Researcher: The target is the bacterial Clp protease adapter protein ClpS: MATEPGQHRGTAILEREEARDAKPPRWKVVLLNDDYTTMEFVIHVLKSYFHKSHAEATELMLTVHEQGSAVAGVYSRDIAETKVAQVQAAATAEGHPLRCRAEPE

The starting nanobody is: QVQLVESGGGLVQAGDSLRLSCAASGRINSITEYGWFRQAPGKERERVASIDLIEGTTDYADSVKGRFTISRDNAKRTLYLQMNTLKPEDTAVYYCAARDLSDRWYWGQGTQVTVSS

Modeller: All structures and binding outcomes here are computed estimates, and none has been measured.

Researcher: Numbering each chain sequentially, would I to Y at position 28 in the binder's CDR1 raise or lower binding?

Modeller: Neither, most likely. Tyrosine keeps the backbone hydrogen bond to target D35 and the packing on Y36, and reaches T38 too, with no predicted benefit. The starting design remains the reference.

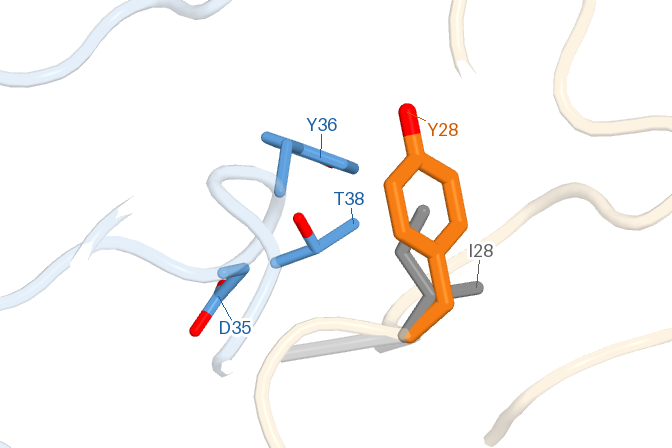
I to Y at position 28 beside target D35, Y36 and T38, with the old side chain gray, the new orange and the target blue. Dashes in these pictures mark polar contacts in a single prediction; the discussion ignores those that don't recur across predictions.

Researcher: Any penalty from N to Y at position 29 with I to T at position 54, in CDR2?

Modeller: Yes, a large predicted one. N29 hydrogen-bonded to target D34 and D35, and I54 packed on M61. The variant has no reliable placement, so neither mutation can be singled out.

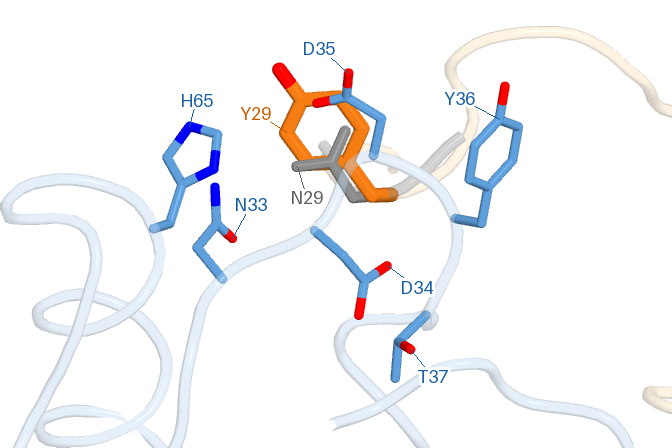
N to Y at position 29, near target D34, D35 and H65.

Researcher: Would N to P at position 29 with S to A at position 30 hurt the binder's grip?

Modeller: Yes, it should weaken it severely, and the complex becomes uncertain. S30 only grazed the target. Proline lacks a backbone NH and restricts the loop, which might disrupt the pairing with target D35.

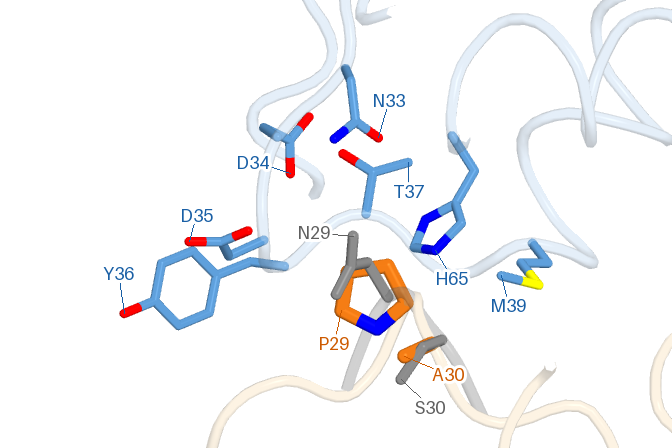
N to P at position 29 and S to A at position 30, near target D35, M39 and H65.

Researcher: What happens with L to V at position 53 and G to L at position 56, both in CDR2?

Modeller: Binding probably improves, and this becomes the reference. Valine still packs on target E40, while leucine rests on H54, where glycine made no lasting contact. Binder N74, in the framework, also gains packing and a hydrogen bond with target T38.

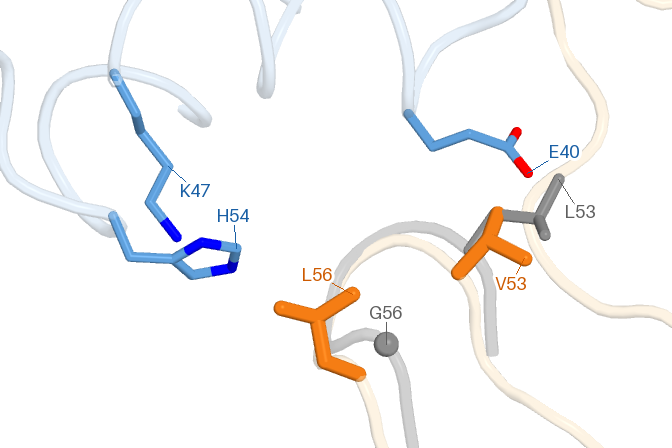
L to V at position 53 and G to L at position 56, with target E40, K47 and H54.

Researcher: Does N to H at position 29 with I to L at position 54 make a weaker or stronger partner?

Modeller: Weaker, the predictions suggest. Histidine reaches target H65 but loses the hydrogen bond to D34 and the backbone-to-backbone bond with D35. Leucine keeps target M39 but leaves I43. Either could be responsible.

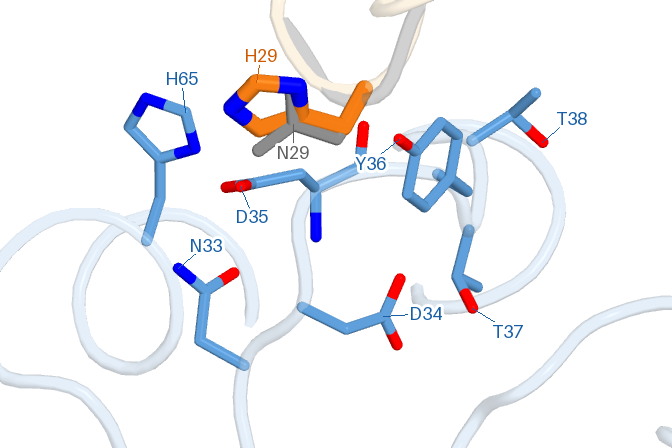
N to H at position 29, near target D34, D35 and H65.

Researcher: Would reverting V to L at position 53 raise or lower binding?

Modeller: Lower it, most likely. Both pack on target E40, but with leucine, binder I28 and N74 lose hold of T38. The shorter valine may let the binder seat better.

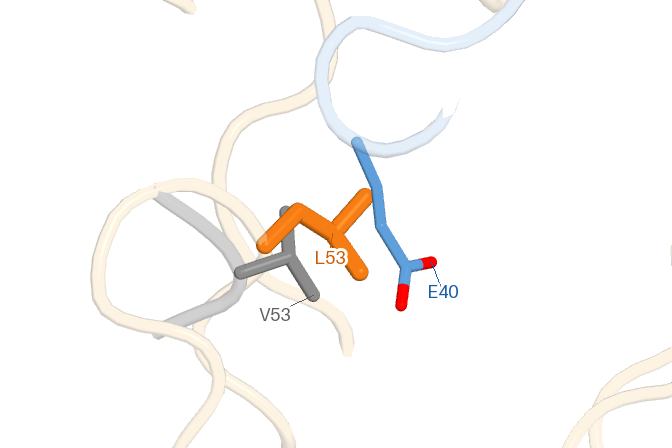
V to L at position 53, beside target E40.

Researcher: Any penalty from N to K at position 29 with I to V at position 54?

Modeller: Yes, a penalty is predicted. Lysine hydrogen-bonds to target N33 and H65, but the backbone bond to D35 goes, as does binder R27's salt bridge with D35. Valine loses target M39.

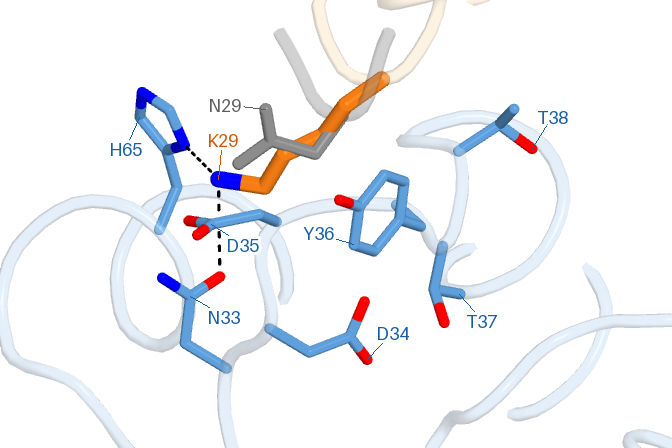
N to K at position 29, near target N33, D35 and H65.

Researcher: Would N to K at position 29 alone hurt the grip?

Modeller: Yes, it should weaken it. R27's salt bridge disappears again, as does binder N74's hydrogen bond to target T38. Lysine is enough to do this, perhaps because its length displaces the loop.

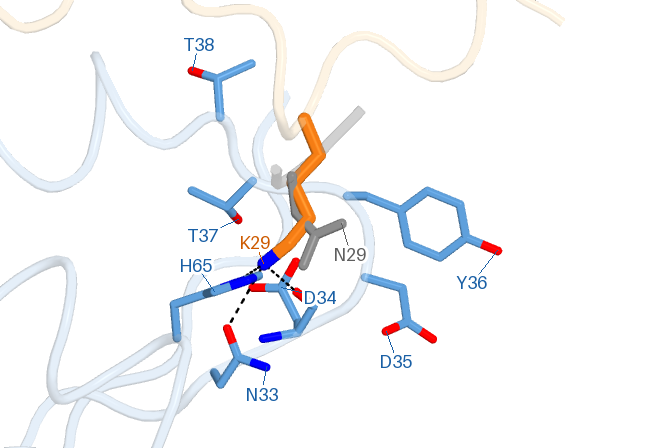
N to K at position 29, among target N33, D35 and T37.

Researcher: What happens with S to L at position 30 and E to Y at position 55?

Modeller: Binding probably deteriorates sharply, with no dependable docking. Binder S30 only brushed target M39 and H65, and binder E55 brushed H54. Bulkier replacements may not fit, though the contacts can't show that.

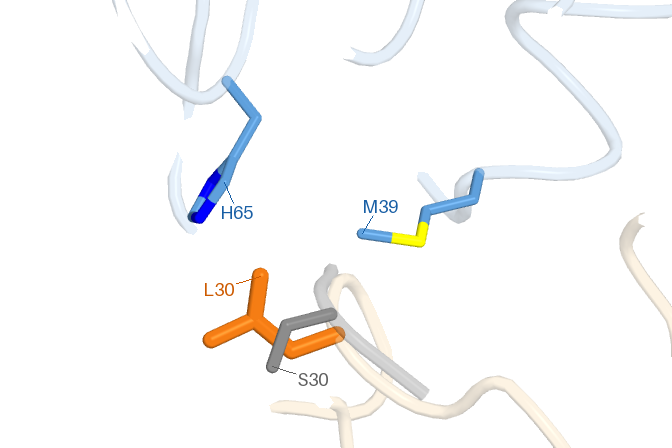
S to L at position 30, near target M39 and H65.

Researcher: Does I to L at position 28 with V to L at position 53 make a weaker or stronger partner?

Modeller: Neither, by prediction, so the reference stays. The leucines keep the packing on target T38 and E40, respectively. L53 alone was unfavorable, so L28 may compensate, but how is unclear.

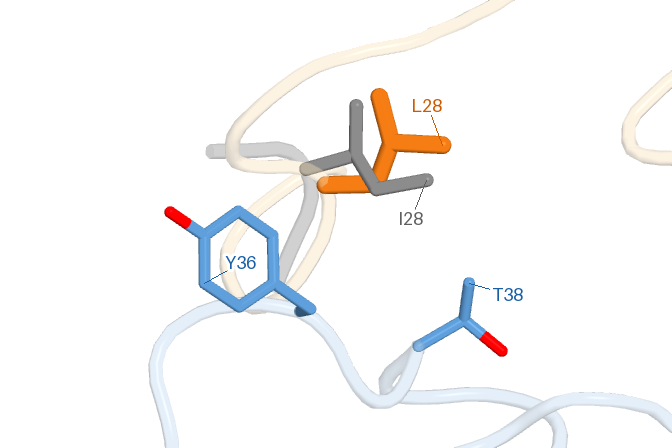
I to L at position 28, beside target Y36 and T38.

Researcher: Would G to F at position 26, in CDR1, raise or lower binding?

Modeller: Lower it greatly, most likely. Both residues merely skim target D35 and Y36. Binder N29 loses target Y36, and binder R77 its bond to E94, which hardly explains so large a drop. The loop may need glycine's flexibility.

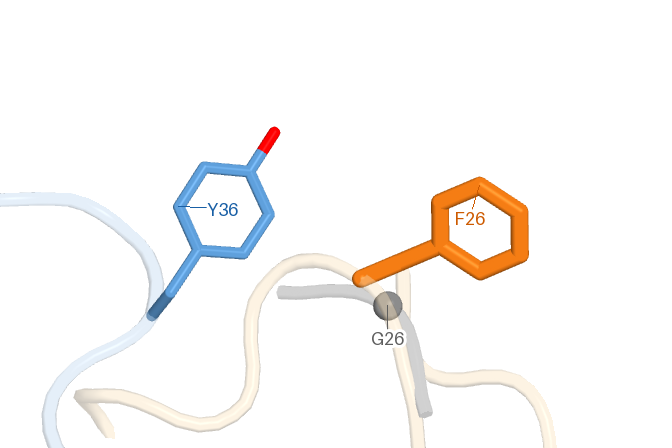
G to F at position 26, near target Y36.

Researcher: Any penalty from I to T at position 54 with L to Y at position 101, in CDR3?

Modeller: Yes, one is expected. Tyrosine keeps the packing on target M39 and H65 and adds a hydrogen bond to H65. Threonine loses M39 and I43, plausibly being too small and polar for that greasy patch, though its effect isn't isolated.

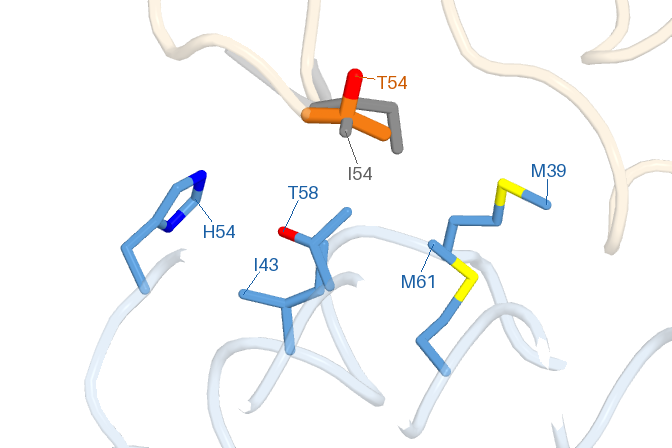
I to T at position 54, with target M39, I43 and H54.

Researcher: Would G to S at position 26 with I to R at position 31 hurt the grip?

Modeller: Yes, it should weaken it drastically, leaving no trustworthy binding mode. Both original residues had only marginal contact, I31 with target M39. Losing glycine or introducing a charge could upset CDR1's shape.

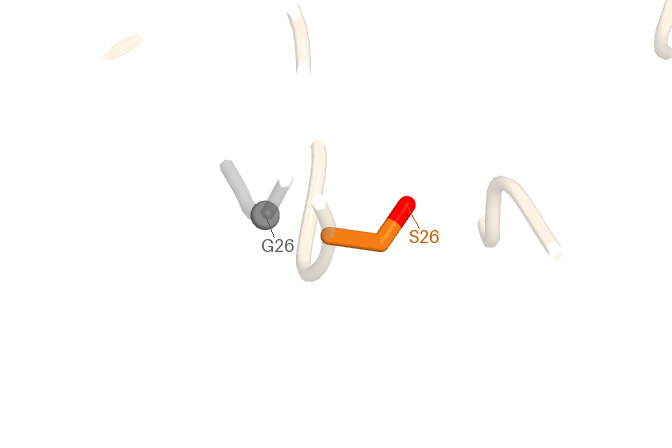
G to S at position 26, with no target residue close enough to draw.

Researcher: What happens with G to T at position 26 and I to N at position 54?

Modeller: Binding probably falls steeply, and the binder's position is uncertain. The pair removes that glycine and puts a polar amide where isoleucine packed on target M39 and I43. Either might suffice.

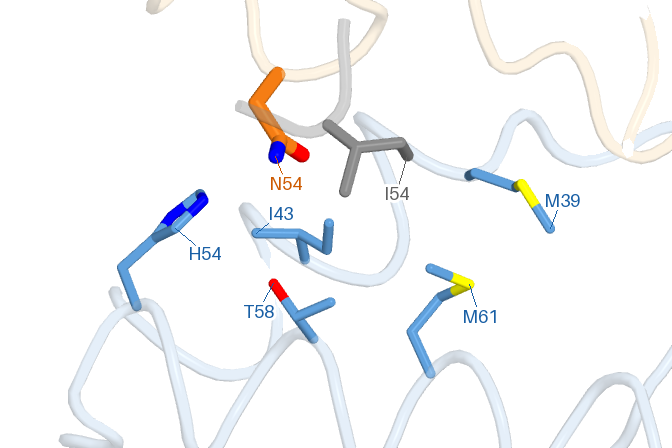
I to N at position 54, laid onto the earlier design's pose, near target M39, I43 and M61.

Researcher: Does T to F at position 32, in CDR1, with I to L at position 54 make a weaker or stronger partner?

Modeller: Stronger, the predictions indicate, making this the reference. Phenylalanine, like threonine, scarcely meets target M39. Leucine keeps M39 and the backbone bond to H54 but leaves I43, and binder R72 gains packing on E40. These shifts don't reveal which mutation helps.

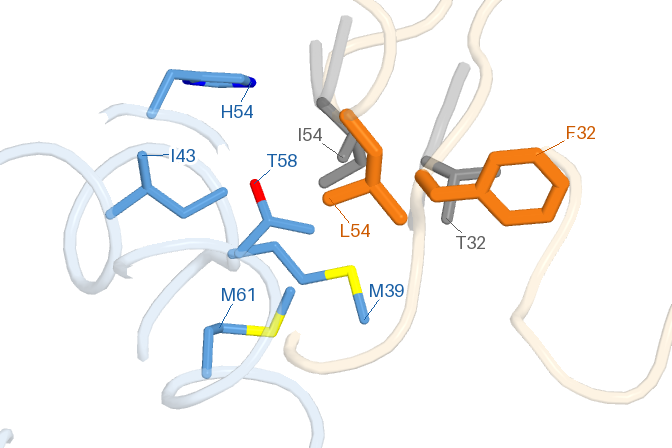
I to L at position 54 and T to F at position 32, with target M39, H54 and M61.

Researcher: Would V to L at position 53 with L to I at position 54 raise or lower binding?

Modeller: Lower it, most likely. Position 53 still meets target E40, but isoleucine loses the packing on M39. That may matter, although L53 was already unfavorable alone.

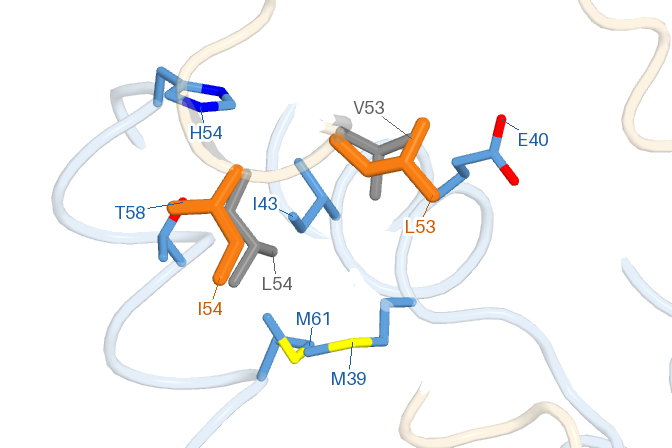
V to L at position 53 and L to I at position 54, with target M39, E40 and H54.

Researcher: Any penalty from G to P at position 26 with I to Q at position 28?

Modeller: Yes, the model predicts one. Proline gains packing on target Y36 and glutamine keeps T38, but binder positions 28 and 29 both lose their backbone bonds to D35. That pairing seems worth more than the added packing.

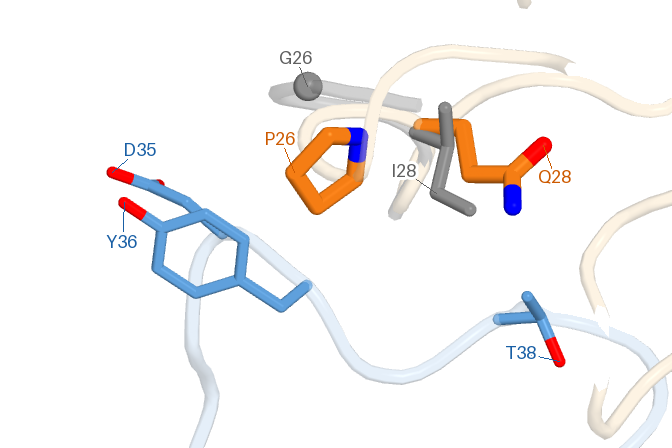
G to P at position 26 and I to Q at position 28, with target D35, Y36 and T38.

Researcher: Would N to G at position 29 hurt the grip?

Modeller: No, it should improve it, and this becomes the reference. Glycine gives up asparagine's packing and its bond to target D34, yet keeps the backbone bonds to D35 and H65, while binder R27 gains packing on Y36. Without a side chain here, the loop may settle more comfortably.

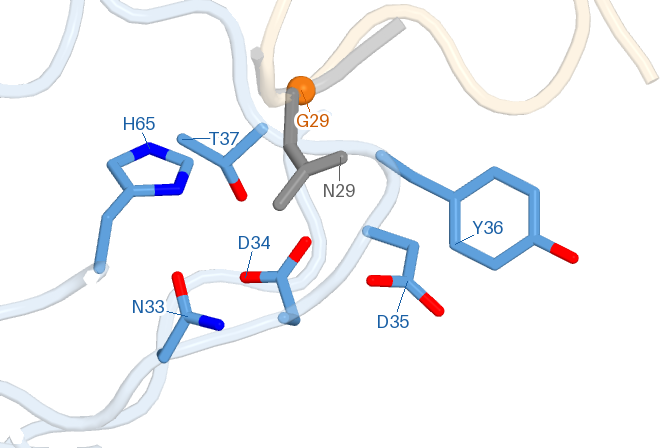
N to G at position 29, near target D34, D35 and H65.

Researcher: What happens with Y to I at position 34, in CDR1?

Modeller: Binding probably deteriorates. Tyrosine lightly touched target E40, and isoleucine makes no consistent contact. Binder L54 loses M39 and M61, and R72 its packing on E40, so the ring may support its neighbors.

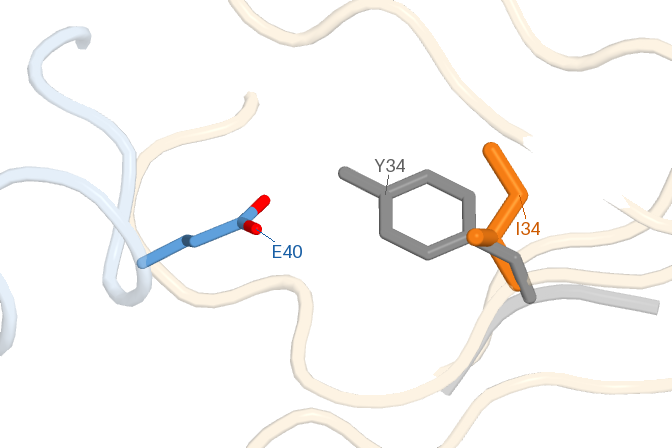
Y to I at position 34, near target E40.

Researcher: Which design is best overall?

Modeller: The one carrying G29, F32, V53, L54 and L56. It has a confidently modelled interface and is predicted to bind far better than the start: QVQLVESGGGLVQAGDSLRLSCAASGRIGSIFEYGWFRQAPGKERERVASIDVLELTTDYADSVKGRFTISRDNAKRTLYLQMNTLKPEDTAVYYCAARDLSDRWYWGQGTQVTVSS

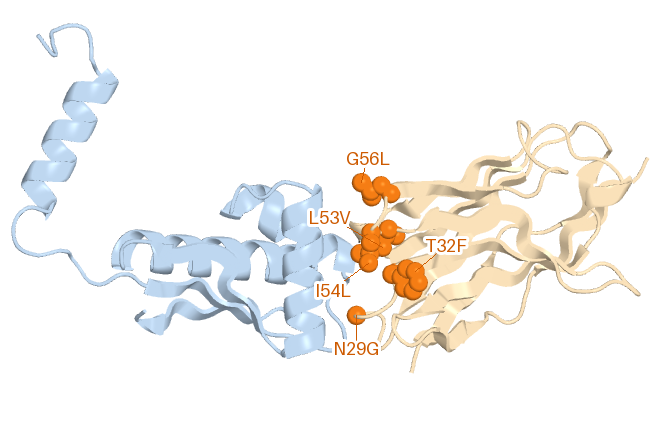
The final complex, with the target pale blue, the binder pale orange and the changed side chains as orange spheres.

Researcher: What does this target want from a binder?

Modeller: The predictions favor a CDR1 whose backbone, at I28 and G29, pairs with target D35, with glycine also kept at 26. Binder R27 and R72 supply positive charge for target D35 and E40. In the framework, N74 hydrogen-bonds to target T38, and R77 to E94, G95 and H96.

They also favor aliphatic side chains: a compact V53 against target E40, L54 on M39, T58 and M61, L56 on H54, and L101 on M39, L62 and H65. Binder Y34 seems to help indirectly, and F32's own contribution is unresolved.

They disfavor bulk or proline at 29, replacing G26, and polar residues at 54, though much of that evidence comes from paired mutations. Added contacts did not make up for losing the backbone pairing with target D35.